# Fitting a minibinder to OLC1v1015554C1

Our target was OLC1v1015554C1, a protein from the plant Oldenlandia corymbosa var. corymbosa. The site was a stretch of its beta sheet and the adjoining loops, including the end of the chain.

The target sequence, possibly one domain of the protein: MKMAMPKFEISFASSAQSVWMLILTLYFLAAGNGSMAVTMDAYLVFIDQPNGQEIMPFAVQILSSVLDSPTAAVKAIEYVQTFTGPGFSAVLTRDQASQLQSQPGVLSVEKTKKFSLD

The starting minibinder, 90 residues long: QEDSLFIRRQGNKVYGYLVQEDPKNPTLFIEVDLDKNEIILKESNTPKVKRLKLPKGITEEQLEEVMVELAKQYAKSGDIDEVQEVPLNQ

Predicted complex (target, then binder):
Amino acid sequence: MKMAMPKFEISFASSAQSVWMLILTLYFLAAGNGSMAVTMDAYLVFIDQPNGQEIMPFAVQILSSVLDSPTAAVKAIEYVQTFTGPGFSAVLTRDQASQLQSQPGVLSVEKTKKFSLD
Amino acid sequence: QEDSLFIRRQGNKVYGYLVQEDPKNPTLFIEVDLDKNEIILKESNTPKVKRLKLPKGITEEQLEEVMVELAKQYAKSGDIDEVQEVPLNQ
């Protein structure tokens, strides 16, 4: 029933026509080889939370350094939590999760398995 | 029908958390200690804790199935006192 649009809609309003063409070219080359897949998974990130700072603002700060913007960081965060330690869950590529492991304030990055209960 | 169990492993410890209505507030935590062959269930909003035994030699897939079943029992009852050990494989 939902629209089956796993691909992002990219706004054409960007004034950088050359960048748009470059993005399409890179996507086409990856698709043309038939082997490029961008897989995103949920990762649970444990943080060294600074005293007096809320988890969400700190998580956004950390993710912004990996995802290019605070807006992207907020969209990537599924939830924050404090069980077994302060942290957050985010939907990331493997490369983004790898970069995140080296960020200041990150104690660990763990890929999680999700099971739907039925 | 949006209930989900998230599982992660850290060495010989396996952790689970159950998300039901609010993804920011898991309702049940499951902690597994593979060295002690124990499962600990912890409710989020009460001091209740329940300990269950885990058979030796359980595979990762069997453990995940056990954890999912425990989470299902809790999602149905809302009370860890009603959650019972899961028989493995008949």

All structures here were modelled, so every effect on binding is a prediction rather than a measurement. Each design was built on the best one so far, which we will call the reference.

## The helix and the leading strand

We began in the binder's helix with E64D+V68A. Both original residues rested on the target's Phe115, and Glu64 also lay against its Lys113, forming a salt bridge. Owing to these changes, the complex was predicted to weaken. No reliable pose emerged. Shortening both side chains together may have left Phe115 poorly covered.

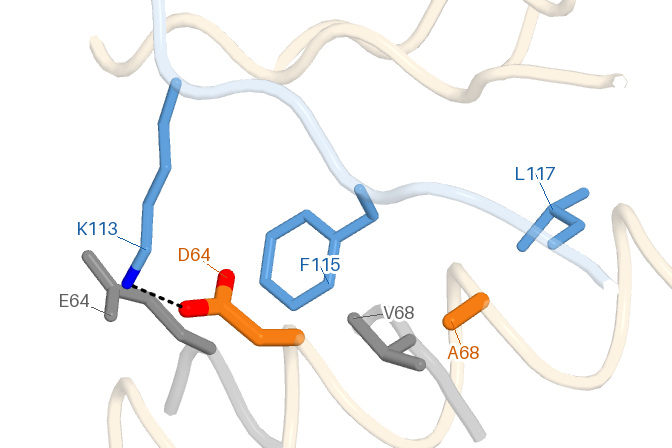
E64D+V68A near Lys113, Phe115 and Leu117, with old side chains in gray, new ones in orange and target residues in blue. Only one of the repeated predictions is pictured each time, with dashes for its possible hydrogen bonds; the text follows the consensus of the predictions, so the two can differ.

Next came Q1L+D3L, at the binder's tip. Gln1 had no lasting partner, while Asp3 leaned on the target's Leu117 and shared a backbone hydrogen bond with it. Scoring this pair suggested poorer binding. The binder could not be placed with confidence. Leucine can make the same backbone bond, so the cause was unclear.

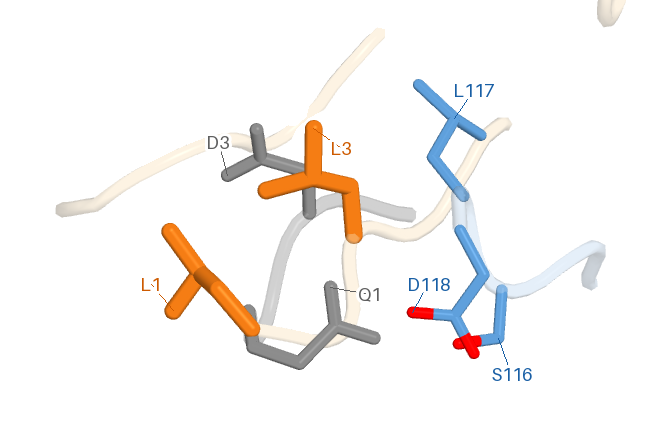
Q1L+D3L laid onto the reference pose, beside the target's Ser116, Leu117 and Asp118.

In F6Y+A75S, the binder's Phe6 had been lying against the target's Lys114, and Ala75 only grazed its Leu117. This variant was expected to keep roughly the affinity of the reference, which stayed in place. Tyr6 still met Lys114, and Ser75 found no steady partner. Keeping an aromatic ring apparently preserved the fit.

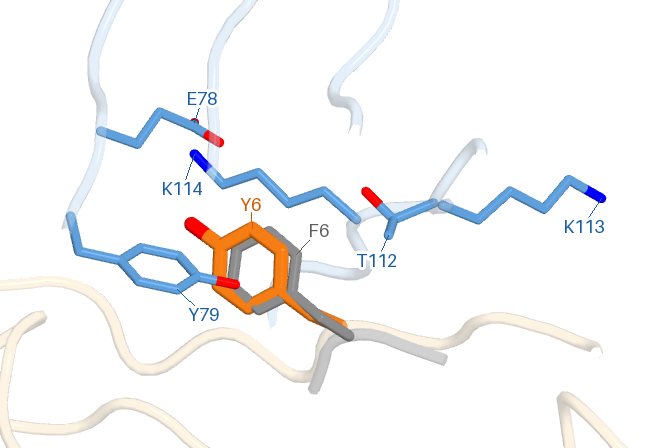
F6Y among the target's Glu78, Tyr79, Thr112, Lys113 and Lys114.

Then we had I7W+R8L. The binder's Ile7 made a backbone hydrogen bond to the target's Lys113 and touched its Phe115, while Arg8 lay across its Phe46 and Thr112. Predicted affinity improved greatly, and this design became the reference.

Trp7 kept the backbone bond but now leaned on Lys113, and Leu8 settled against the target's Leu44, Glu110 and Thr112. The binder's Phe6 gained the target's Ala42 and Thr112, although its Tyr17 lost a hydrogen bond to the target's Tyr79. Leucine plausibly suited this partly hydrophobic patch better than a charged arginine, but this design alone could not separate the two changes.

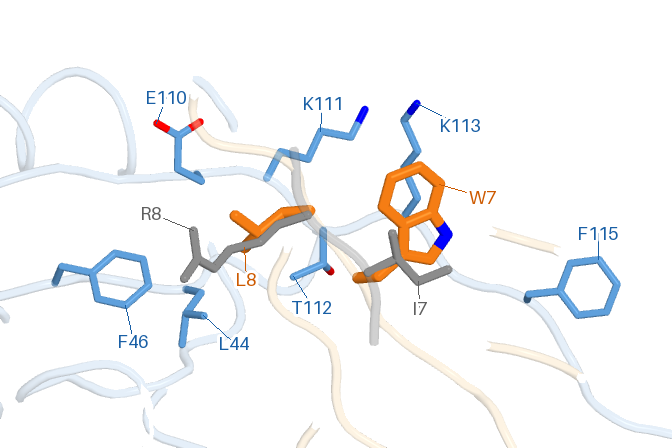
I7W+R8L with the target's Leu44, Phe46, Glu110, Thr112, Lys113 and Phe115.

## The strand pairing and its neighbors

L5Q+Y17N involved two binder strands. Leu5 paired through its backbone with the target's Phe115, and Tyr17 rested on the target's Tyr79 while hydrogen bonding to its Ser89. In the prediction, these changes left the binder holding on far less tightly. There was no dependable pose to inspect. Polar amides may have replaced nonpolar surface that supported the fold or the interface.

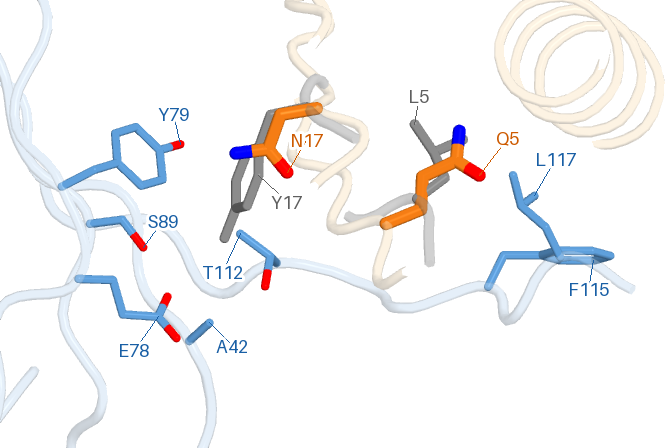
L5Q+Y17N laid onto the reference pose, near the target's Tyr79, Ser89, Phe115 and Leu117.

V68I was a single change, to the binder's valine against the target's Phe115. When it was introduced into the reference, predicted binding declined. Ile68 still reached Phe115, but the binder's Glu64 no longer did. In this setting, the extra methyl group may have crowded its neighbor off the ring.

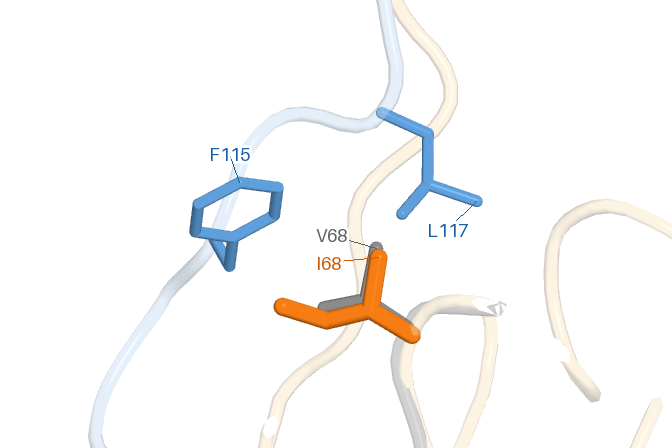
V68I beside the target's Phe115 and Leu117.

Now consider E2P+L5V+F6L. The binder's Glu2 merely brushed the target's last residues, Leu5 paired with its Phe115, and Phe6 touched its Ala42, Thr112 and Lys114. Owing to this combination, the modelled complex weakened sharply. Pro2 stayed peripheral and Val5 kept the backbone bond, but Leu6 retained only Lys114. The binder's Tyr17 also came away from the target's Tyr79. Losing the broad ring at position 6 was a plausible cause, though it was not isolated.

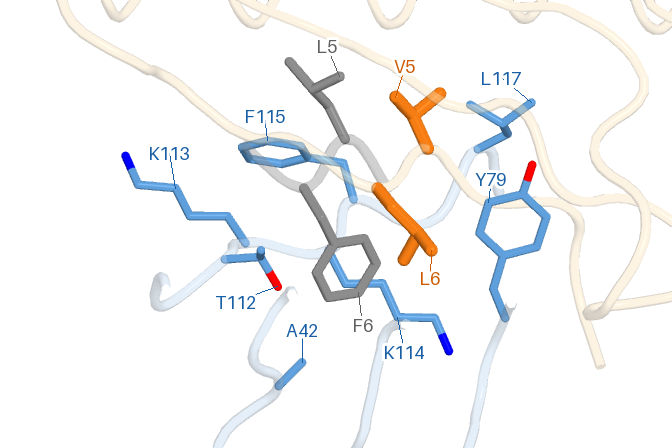
L5V+F6L with the target's Ala42, Thr112, Lys114 and Phe115.

F6L+E60A replaced that same phenylalanine, along with the binder's Glu60, which formed a salt bridge with the target's Lys113. Scoring it suggested much poorer binding, and the model offered no trustworthy arrangement. Both designs with Leu6 had fared badly while tyrosine was tolerated, hinting at a need for an aromatic ring. The missing charge could also have contributed.

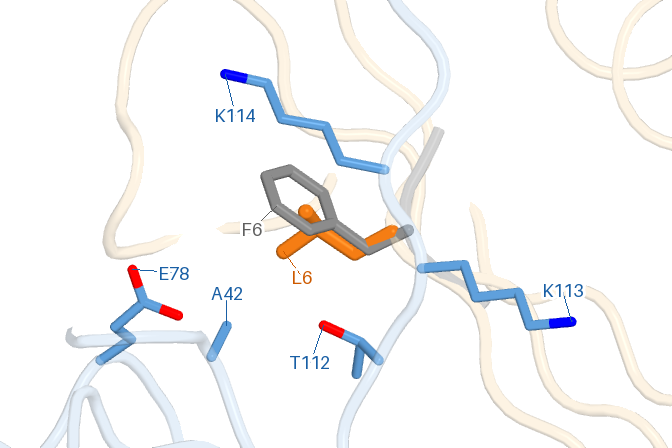
F6L laid onto the reference pose, among the target's Ala42, Glu78, Thr112 and Lys114.

D3W+L5W put tryptophans where the binder's Asp3 and Leu5 made backbone hydrogen bonds to the target's Leu117 and Phe115. This variant was expected to lose a great deal of affinity. Its placement was uncertain, but two bulky rings may have kept the backbones from coming close enough to pair.

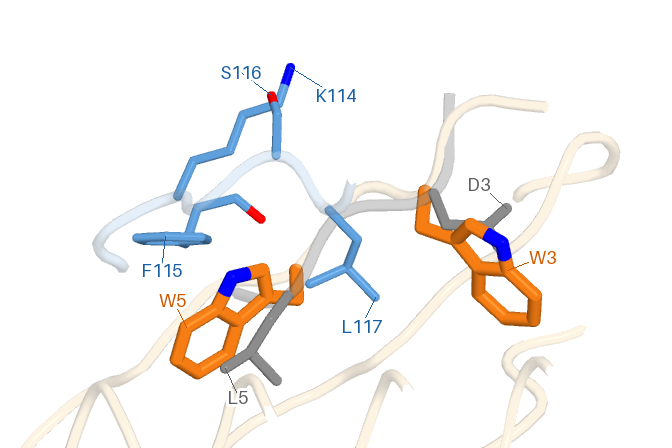
D3W+L5W laid onto the reference pose, along the target's Lys114, Phe115, Ser116 and Leu117.

L5D+P26I changed the binder's Leu5, again paired with the target's Phe115, and its Pro26, a loop residue resting on the target's Tyr79. Predicted affinity fell far below that of the reference, with no convincing pose. Aspartate is poor at forming strands, and removing a proline can loosen a loop, so either change could have been responsible.

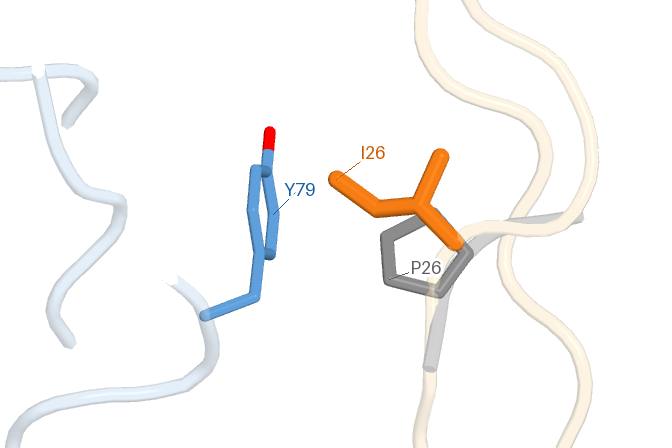
P26I laid onto the reference pose, next to the target's Tyr79.

## The sheet face and the flanking helix

That brought us to Q10K+Y17I. The binder's Gln10 hydrogen bonded to the target's Ser108, and Tyr17 still met its Tyr79 and Ser89. According to the model, this pair left the binder holding on more tightly, and it became the reference.

Lys10 formed a salt bridge with the target's Glu110, and Ile17 lay against its Tyr79 and Gln81. The binder's Phe6 and Val19 also gained contact with Tyr79. Complementary charge and better packing around that tyrosine could each have helped.

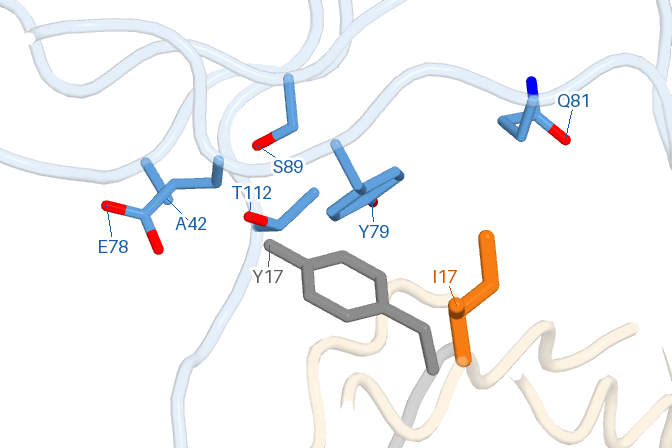
Y17I with the target's Glu78, Tyr79, Gln81 and Ser89.

I17Y+K42W+K72L replaced that binder isoleucine on the target's Tyr79 and Gln81, together with Lys42, which skimmed the target's Phe83, and Lys72, which lay along its Leu117. When these changes entered the reference, predicted binding declined steeply. Tyr17 regained its bond to Ser89, Trp42 reached Phe83, and Leu72 stayed on Leu117. However, the binder's Phe6 and Val19 let go of Tyr79. The new hydrophobic contacts apparently did not compensate, and no single change could be blamed.

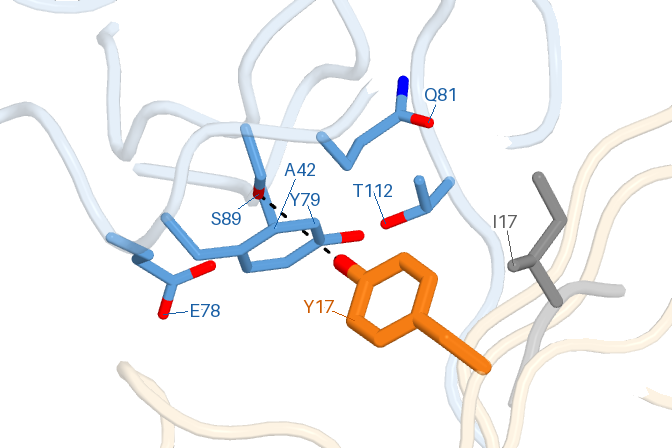
I17Y near the target's Glu78, Tyr79, Gln81 and Ser89.

In E64D+A71F, the binder's Glu64 had been touching the target's Phe115, while Ala71 hardly reached its Leu117. Owing to this pair, the complex was predicted to weaken severely. No pose could be trusted. A phenyl ring may not have fitted in alanine's small space, though the role of Asp64 remained open.

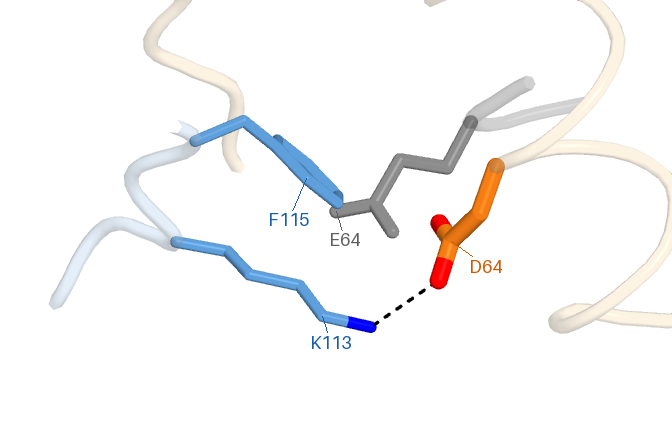
E64D beside the target's Lys113 and Phe115.

W7I, on its own, restored the binder's original isoleucine. Trp7 had been leaning on the target's Lys113 and pairing with its backbone. Scoring the reversal suggested better binding, and it became the reference.

Ile7 kept the backbone bond and returned to the target's Phe115. The binder's Ile17 gained the target's Phe83 and its Lys24 formed a salt bridge with the target's Glu78, although Leu8 lost some packing. A compact branched side chain seemed to suit Phe115 better. This also pointed to R8L as the likelier source of the earlier large gain, although the background had since changed.

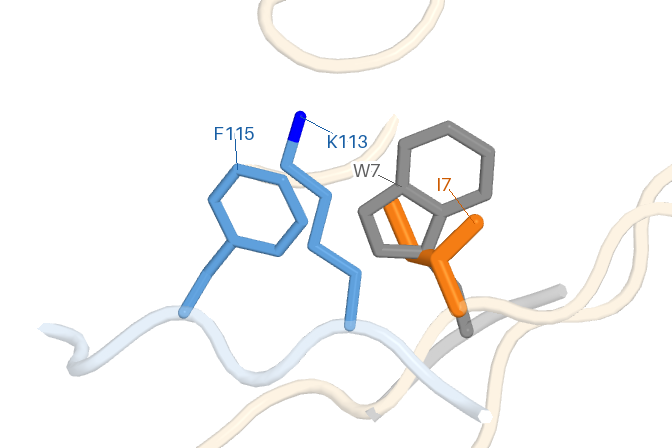
W7I with the target's Lys113 and Phe115.

E2I+F29V changed the binder's Glu2, at the fringe of the target's Ser116, Leu117 and Asp118, and its Phe29, which covered the target's Phe83 and Thr84. This variant was expected to lose much of its affinity. Ile2 settled on Ser116, while Val29 kept Phe83 but lost Thr84. The smaller valine may have left that loop undercovered, though the contacts only partly explained so large a drop.

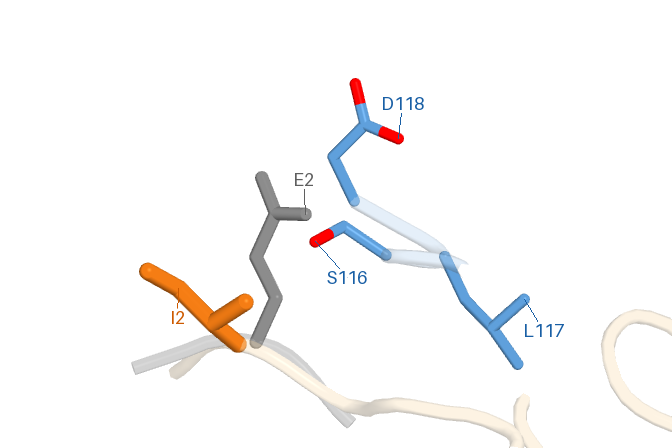
E2I beside the target's Ser116, Leu117 and Asp118.

I17Y+E64D+V68I combined changes we had met before. The binder's Ile17 touched the target's Tyr79, Gln81 and Phe83. Glu64 and Val68 both rested on the target's Phe115, and Glu64 again lay against its Lys113 in a salt bridge. Predicted affinity improved, making this the reference.

Tyr17 now lay against the target's Leu44, Tyr79 and Gln81, and hydrogen bonded to its Thr84. Asp64 kept the salt bridge, and both it and Ile68 touched Phe115. Each change had appeared in a design predicted to be weaker, so context evidently mattered. Perhaps the shorter aspartate made room for isoleucine, or restoring Ile7 had altered the fit around Phe115.

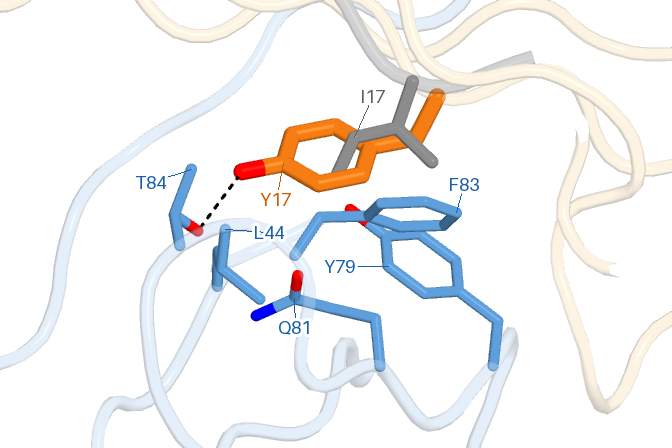
I17Y among the target's Leu44, Tyr79, Gln81, Phe83 and Thr84.

## The whole interface

That last design was the best overall, with a confidently modelled interface and far better predicted binding than the start. It carried R8L+Q10K+E64D+V68I.

Its sequence: QEDSLFILRKGNKVYGYLVQEDPKNPTLFIEVDLDKNEIILKESNTPKVKRLKLPKGITEEQLDEVMIELAKQYAKSGDIDEVQEVPLNQ

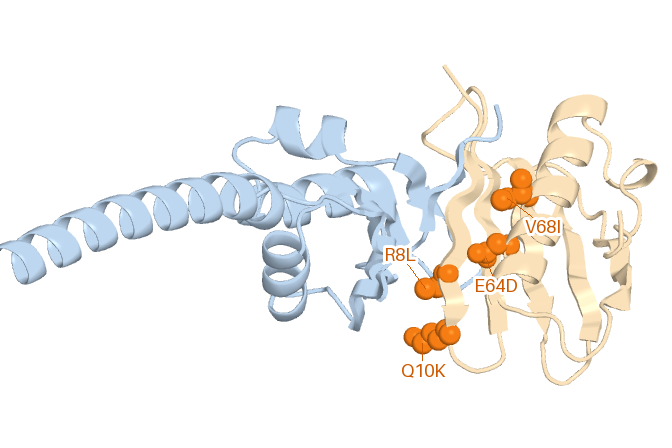
The final complex, with the target in pale blue, the binder in pale orange and side chains that differ from the start as orange spheres.

So what did this target want? The predictions favored a strand pairing, with binder positions 3, 5 and 7 bonded to the backbone of the target's Leu117, Phe115 and Lys113. Along that binder strand, they favored keeping Asp3 and Leu5, with an aromatic ring at 6, isoleucine at 7, leucine at 8 and a lysine at 10 facing the target's Glu110.

In the binder's helix, they favored acidic side chains at 60 and 64 for the target's Lys113, and a branched hydrophobic one at 68 for its Phe115, with sizes best chosen together. Over the target's Tyr79 and Phe83, they favored tyrosine or isoleucine at binder position 17, depending on context, and keeping Pro26 and Phe29.

The predictions argued against replacing the binder's Leu5, shrinking its rings at 6 or 29, and adding bulk at 3 or 71, although those warnings all came from combined changes. Extra hydrophobic contact alone was no guarantee of tighter predicted binding.